# Side-chain replacements in a minibinder against Curtobacterium MutT

The target is the DNA mismatch repair protein MutT from an unclassified Curtobacterium: MEYTDYDTRLAAYGVITEGERVLLARLRFPDAGTWTLPGGGVEFDETVEQAVVREVREETGLEAAVGPLLGVRHHIVPAERRIHANGRAMKAVQVVFRASVTGGALRHEEDGTTDEARWIPIAELPHHRHGLLVPIALGWAGALTR

The starting design is a helical minibinder of 73 residues: SAEEERYLQELRRFLEAHVAAGEITAAEKEEMMDYFRRLAARGGARALKLFIDQSNMMGGLPPRELLARIRAQ

Here is the predicted structure of the unmutated complex.
Amino acid sequence: MEYTDYDTRLAAYGVITEGERVLLARLRFPDAGTWTLPGGGVEFDETVEQAVVREVREETGLEAAVGPLLGVRHHIVPAERRIHANGRAMKAVQVVFRASVTGGALRHEEDGTTDEARWIPIAELPHHRHGLLVPIALGWAGALTR
Amino acid sequence: SAEEERYLQELRRFLEAHVAAGEITAAEKEEMMDYFRRLAARGGARALKLFIDQSNMMGGLPPRELLARIRAQ
């Protein structure tokens, strides 16, 4: 399969920590109640860093400055798992940055894919359902304790 | 609206394929379609589009796992 035979979706995320807490947003759907890093799809007319800033603002109400790249992951979505895929698989590429809060006030997204934003103690993550990217990205950031 | 109905039809076709594969029952499909109709009633075609886009981005949840999430709400 050549690179022109499948779809690619680029997404960008921020790892934002304050002390022993990480900023997460809770998905509304399809996997409702799952905590994830702030972030999402990169729009055509923005950079990956701009997408992090926009998504953090949309999902958490906070303003962020983007720091260093922490890592890149991908996963494959087979065509049969895609709603309206036109017979095409998708490669989802996730670019993750460290970021920091520069302003704003924490609030929940309205009418989007998330419904709550929260500073969650990193030690409490095993007690919250969360996306696989969360512990991986925290590991890249050097924020996991054991 | 016409766009809202188009998304509901796409969702229905997707679920029908999983009924045919034996992964969910027809009754479970209808329960999930009721959820999508309620989602559309609150947020219109945009809410359905966001659901579809997010599901695809997350690697596509199996319908049985999605049903479990719907029931837990």

The site on MutT has three main parts. Its strands present R9, Y13, H75 and Q94, with M90 and A92 nearby. One loop exposes F29, P30 and D31, and another stretch, from E80 to A85, displays the hydrophobic I83. The binder lays its third helix across all three, while its first helix meets the I83 stretch and its fourth meets the P30 loop.

Every structure and binding effect described here is computed, and none is measured. Each candidate is made from, and compared with, the best design so far, called the reference.

1. Binder L11, in the first helix, rests against target I83, and binder Q54, in the third, against target P30. Do L11V and Q54W give better affinity than the starting design has? Prediction: No, about equal affinity. V11 still reaches I83, and W54 covers target P30 and D31, but binder N56 loses its hydrogen bond to the I83 backbone. Gains and losses may cancel, and the starting design remains the reference.

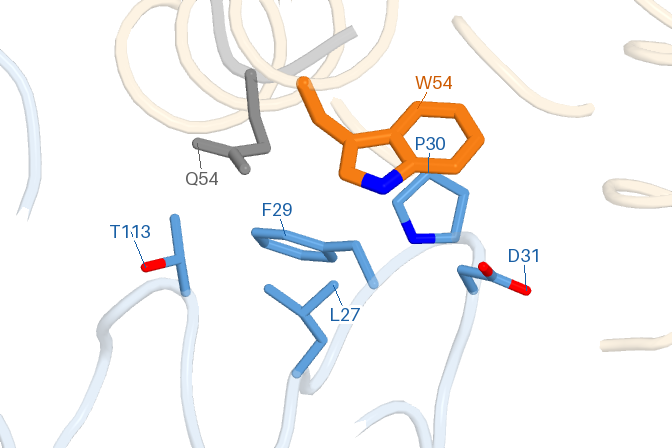
Q54W near target F29, P30 and D31, with the old side chain gray, the new one orange and target residues blue. In every panel, a dashed line is a polar contact in that particular model; the text follows the consensus of the predictions, so the two can differ.

2. Binder L11 touches target I83, while M57, in the third helix, lies against target R9 and A92 and has a backbone hydrogen bond to H75. How do L11F and M57E affect the binder? Prediction: It probably outperforms the reference. F11 stays on I83. E57 keeps the backbone bond and adds a salt bridge to target R9 and hydrogen bonds to target Y13 and Q94. A carboxylate plausibly suits these polar partners better than methionine does, although this candidate cannot divide the credit. Both replacements are carried forward.

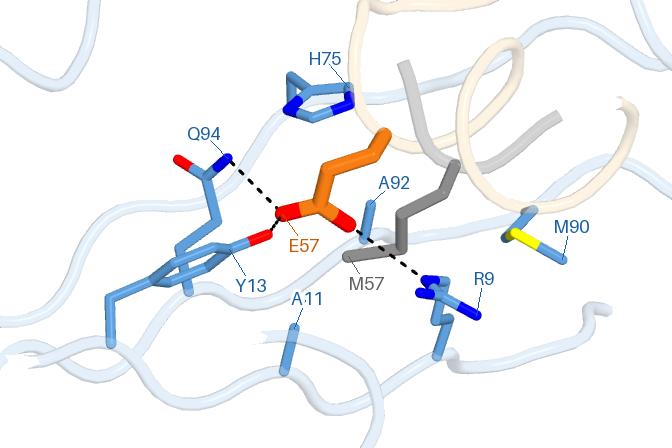
M57E among target R9, Y13, H75 and Q94.

3. Binder F11 sits against target I83, and Y35, in the second helix, only grazes target F29. Consider F11W with Y35F: does the pair raise, lower or preserve binding? Prediction: Lowers it sharply. The candidate cannot be placed reliably on the target, so there are no contacts to interpret. Tryptophan may be too bulky here, or the tyrosine hydroxyl may matter. Neither replacement is kept.

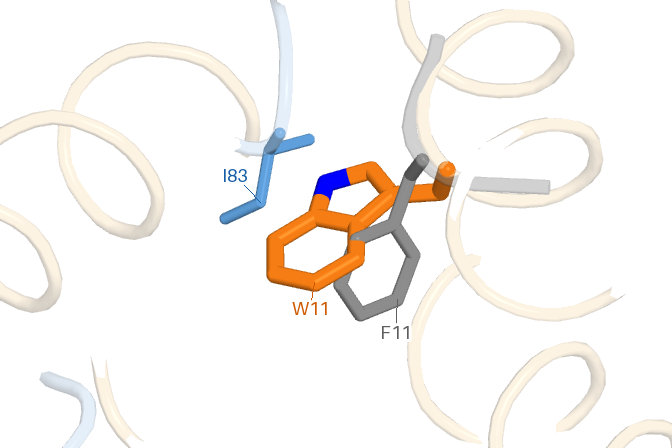
F11W beside target I83.

4. Binder F51, in the third helix, covers target F29 and P30, while E57 bonds with target R9, Y13 and Q94. Are F51K and E57L together enhancing, neutral or detrimental for affinity? Prediction: Detrimental. K51 touches F29 and hydrogen-bonds to its backbone but leaves P30. L57 still meets R9, yet its side chain can form neither a salt bridge nor a hydrogen bond. Either loss could explain the decline, and the reference stands.

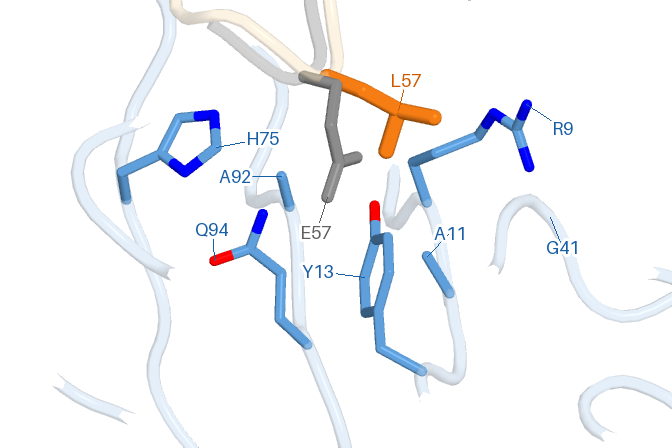
E57L among target R9, Y13, H75 and Q94.

5. Binder F14, in the first helix, lies along target R81, R82 and I83. Should we expect F14Y to boost binding? Prediction: No, expect no change. Y14 touches the same residues, which suggests that the ring does the work and the hydroxyl adds little. F14 stays.

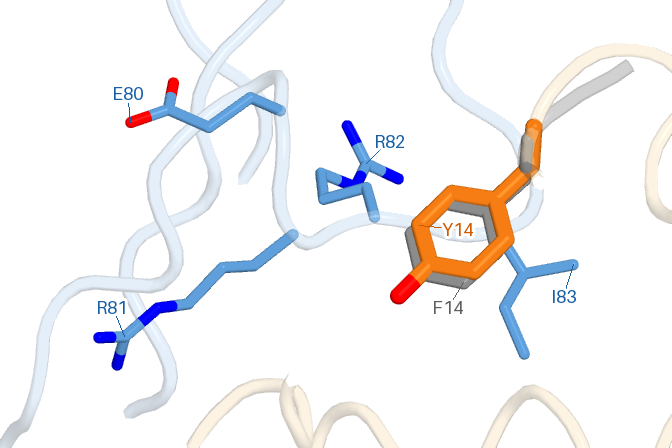
F14Y alongside target E80, R81, R82 and I83.

6. Binder E10, in the first helix, contacts target H84, and L61, in the loop after the third helix, contacts target P30. Do E10D and L61F rate as positive, negative or null for affinity? Prediction: Positive, most likely. D10 only brushes target I83 and A85, F61 remains on P30, and binder M58 trades target P30 for L27. An aromatic ring may fit the proline better, but the contacts do not settle which replacement helps. Both enter the reference.

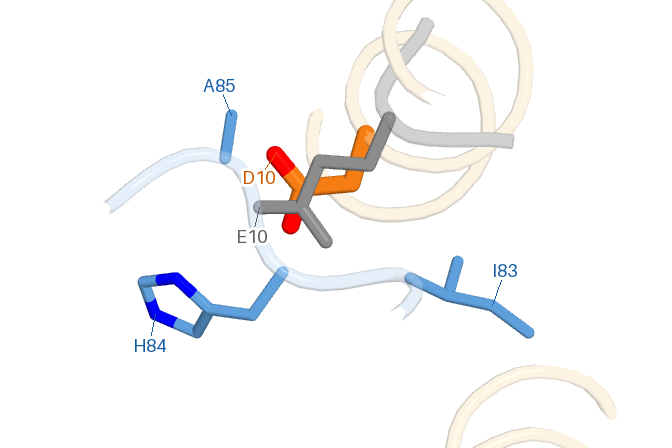
E10D near target I83, H84 and A85.

7. Binder F51 now touches target F29, P30 and I83, and Q54 touches target L27 and P30. Do F51Y and Q54M give better affinity than the reference has? Prediction: No, about equal affinity. Y51 holds F29 and P30 but not I83, while M54 keeps the glutamine's partners and adds target T113. The loop appears about as well covered as before, and neither replacement is adopted.

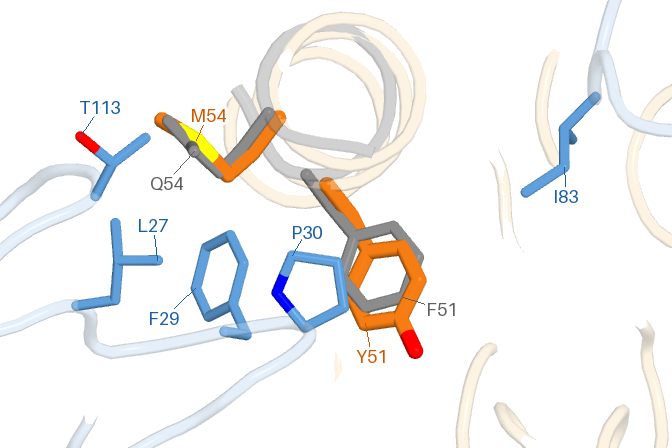
F51Y and Q54M with target L27, F29, P30, I83 and T113.

8. Start again from binder F51 on target F29, P30 and I83, and Q54 on target L27 and P30. How does a candidate with F51I and Q54M compare? Prediction: It probably underperforms the reference by a wide margin. I51 retains only F29, and binder L39 and L50 lose their hold on that residue, though others move onto it. Since Q54M is tolerated alongside Y51, isoleucine is the likely cause: a short, branched side chain seems a poor substitute for a ring spanning F29 and P30. The reference is unchanged.

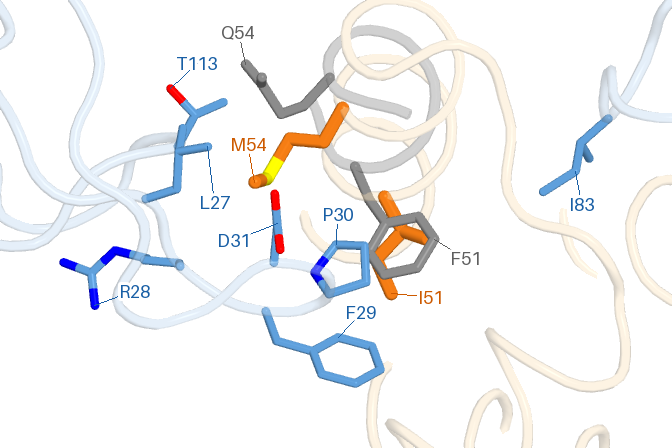
F51I and Q54M with target L27, F29, P30, I83 and T113.

9. Binder F11 leans on target I83. Does F11Y alone raise, lower or preserve binding? Prediction: Lowers it. Y11 still meets I83, so the contacts offer no clear explanation. One possibility is that the hydroxyl enters a snug, nonpolar space without a bonding partner. F11 is retained.

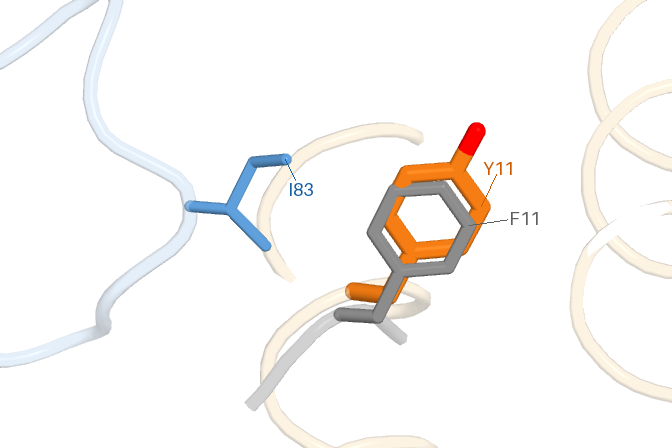
F11Y beside target I83.

10. Binder E57 forms a salt bridge with target R9 and hydrogen bonds with target Y13 and Q94. Is E57N enhancing, neutral or detrimental? Prediction: Detrimental. The shorter, uncharged N57 hydrogen-bonds to R9 and Y13 but loses the salt bridge and does not reach Q94. Binder D53 also loses its salt bridge to R9. This single replacement suggests that glutamate's charge, its reach or both matter here, and E57 stays.

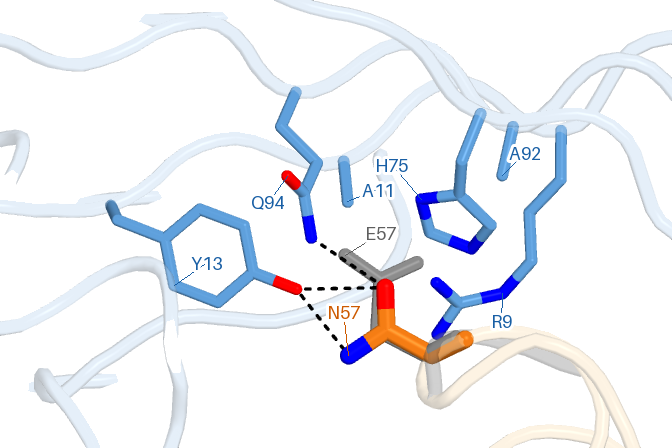
E57N among target R9, Y13, H75 and Q94.

11. Binder R46, early in the third helix, makes only glancing contact with target E109 and D111. Should we expect a boost from R46K? Prediction: No, expect no change. K46 keeps the positive charge and finds no lasting partner on the target. There is probably little to lose at this edge of the interface, and the reference keeps R46.

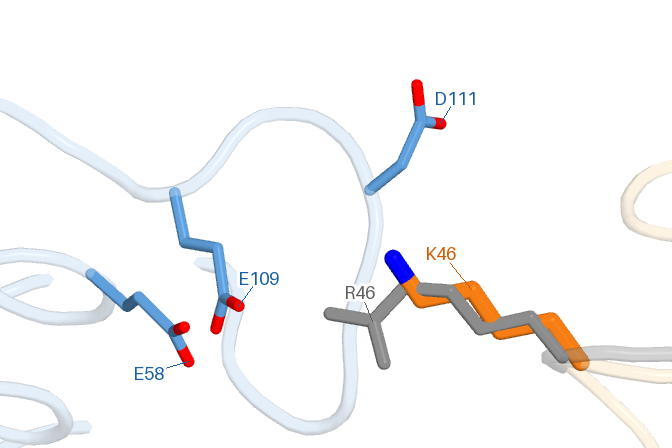
R46K near target E58, E109 and D111.

12. Binder D53, in the third helix, forms a salt bridge with target R9, as R69, in the fourth, does with target D31. Are D53Q and R69V together positive, negative or null for affinity? Prediction: Strongly negative, most likely. Q53 hardly reaches R9, and V69 touches target P30 and D31 with no charge to offer. Losing the charge pairs is the probable cause, though their separate shares are unknown. The candidate is set aside.

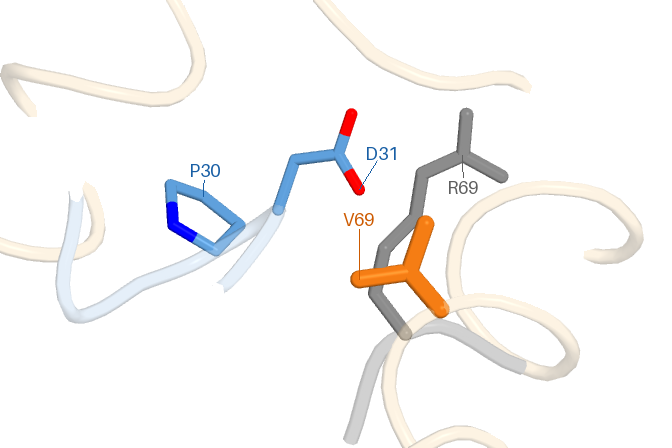
R69V beside target P30 and D31.

13. Binder F11 contacts target I83, and E57 engages target R9, Y13 and Q94. Do F11Q and E57W improve on the reference's affinity? Prediction: No, much poorer affinity. Q11 only skims target I83 and H84. W57 spreads over target R9, L10, A11 and A92 but makes none of the carboxylate's bonds. Added bulk and new backbone bonds to target R81 apparently cannot make up for the combined losses. Neither replacement is kept.

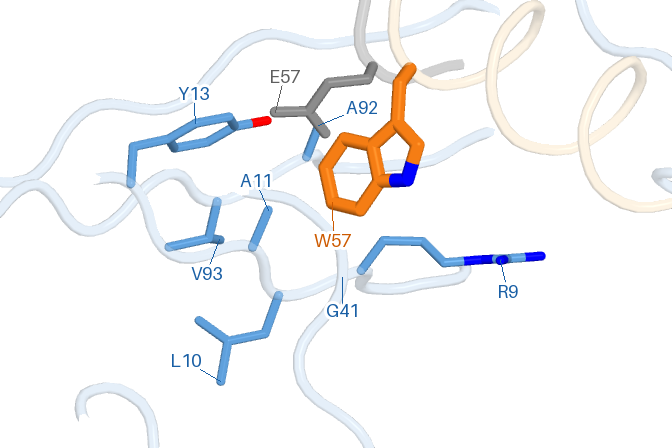
E57W among target R9, L10, A11, Y13 and A92.

14. Binder N56, in the third helix, touches target M90 and has a backbone hydrogen bond to target H75. How does N56H affect the binder? Prediction: It probably outperforms the reference by a wide margin. H56 keeps those contacts, nestles against target V77, R82 and I83, and hydrogen-bonds to the I83 backbone. Binder D10 also gains a bond to the backbone of target A85. The imidazole ring seems to suit this spot because it both fills space and offers a polar group. This candidate becomes the reference.

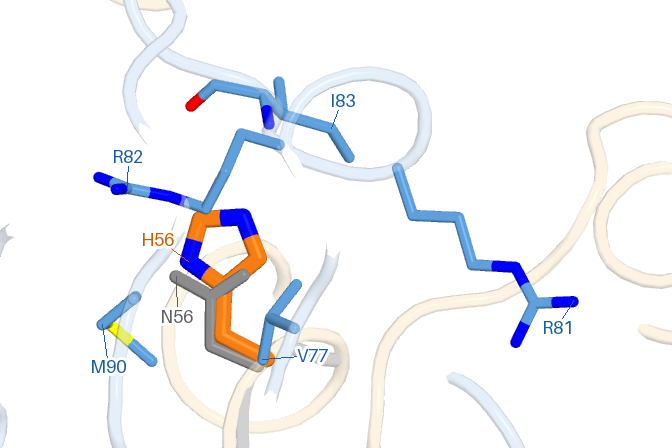
N56H among target V77, R82, I83 and M90.

15. Binder F14 now rests on target R81 and I83. Consider F14W: does it raise, lower or preserve binding? Prediction: Preserves it. W14 keeps the same partners and adds a hydrogen bond to the backbone of target E80, with no evident benefit. The position seems to accept phenylalanine, tyrosine and tryptophan alike, and F14 remains.

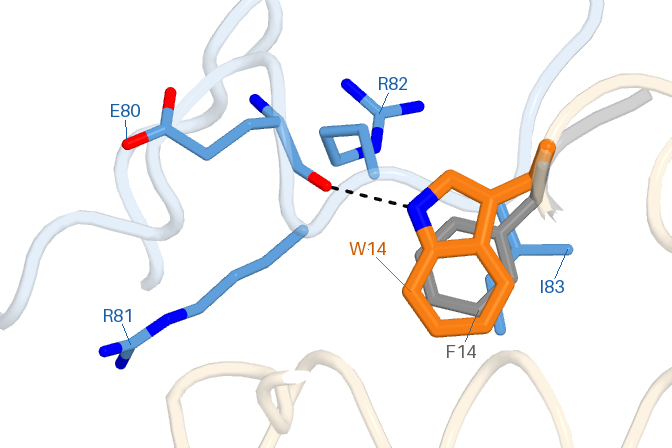
F14W alongside target E80, R81, R82 and I83.

16. Binder R13, in the first helix, touches target A85, and L50, in the third, touches target F29, G112 and T113. Is the effect of R13H with L50R enhancing, neutral or detrimental? Prediction: Neutral. H13 stays on A85. R50 keeps F29 and exchanges its other contacts for salt bridges to target E58 and E109 and a hydrogen bond to the D111 backbone. The cost of drawing these charges away from water may offset their attraction. The reference stands.

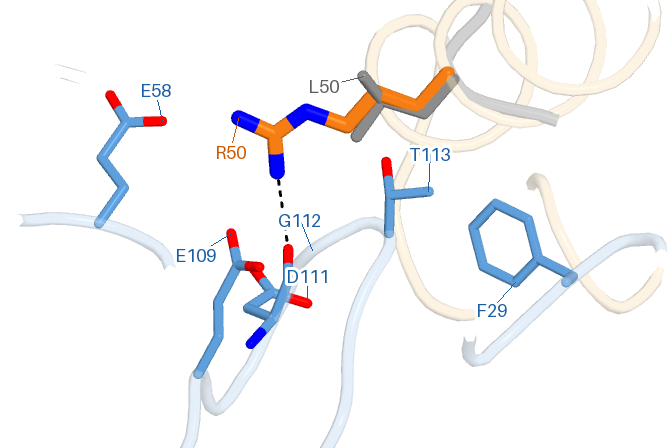
L50R with target F29, E58, E109 and D111.

17. Binder F14 lies against target R81 and I83, while the terminal Q73 touches target A32 and hydrogen-bonds to the P30 backbone. Should we expect F14E and Q73L to boost binding? Prediction: No, expect a steep decline. E14 leaves R81, touches target I83 and H84, and bonds to the backbone at A85 and N86, while binder D10 loses its A85 bond. L73 gives up the glutamine's contacts for target F29. The binder seems to sit differently, and either replacement could be responsible. Both are dropped.

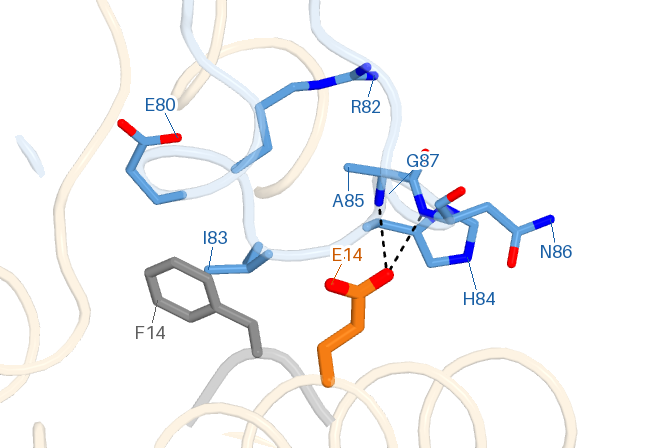
F14E near target I83, H84, A85 and N86.

18. Binder H56 fits among target V77, R82, I83 and M90 and bonds to H75 and I83, while Q73 holds target P30 and A32. Do H56M and Q73Y rate as positive, negative or null? Prediction: Strongly negative, most likely. M56 retains only M90, and Y73 moves to target F29. Losing the histidine's contacts is a plausible cause, but the change at the chain's end may contribute too. The reference holds.

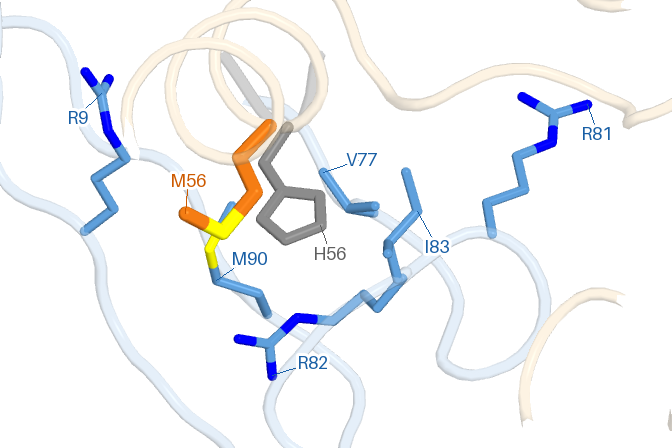
H56M among target V77, R82, I83 and M90.

The best design overall is candidate 14, which carries E10D, L11F, N56H, M57E and L61F. Its interface is modelled with confidence, and it is predicted to bind far better than the starting design.

Its sequence is: SAEEERYLQDFRRFLEAHVAAGEITAAEKEEMMDYFRRLAARGGARALKLFIDQSHEMGGFPPRELLARIRAQ

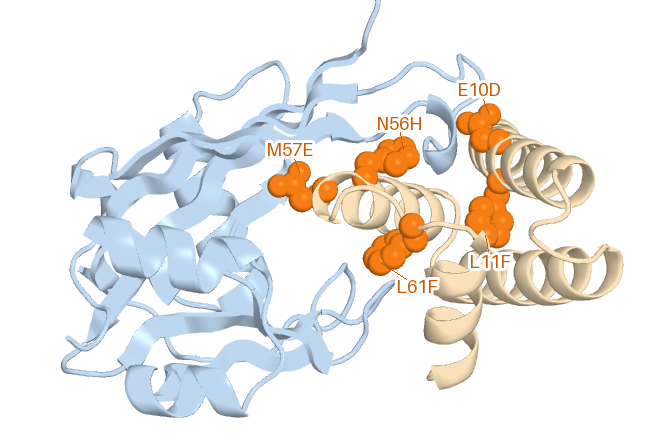
The final complex, with the target pale blue, the binder pale orange and the side chains that differ from the start as orange spheres.

What, then, does this target want from a binder? The predictions favor a third helix with histidine at 56, filling the space between target V77, R82, I83 and M90, and glutamate at 57, reaching target R9, Y13 and Q94. They favor an aromatic ring at binder position 51 across target F29 and P30, and phenylalanine at 11 against target I83. With less certainty, because the evidence comes from paired replacements, they also favor binder D10 and F61, the charges of D53 and R69, glutamine at 73 and an aromatic ring at 14.

The predictions disfavor uncharged substitutes for binder E57, tyrosine at 11 and isoleucine at 51. They give no reward for the extra polar bonds offered by tryptophan at 14 or arginine at 50, so a new contact alone is not enough reason to expect tighter binding.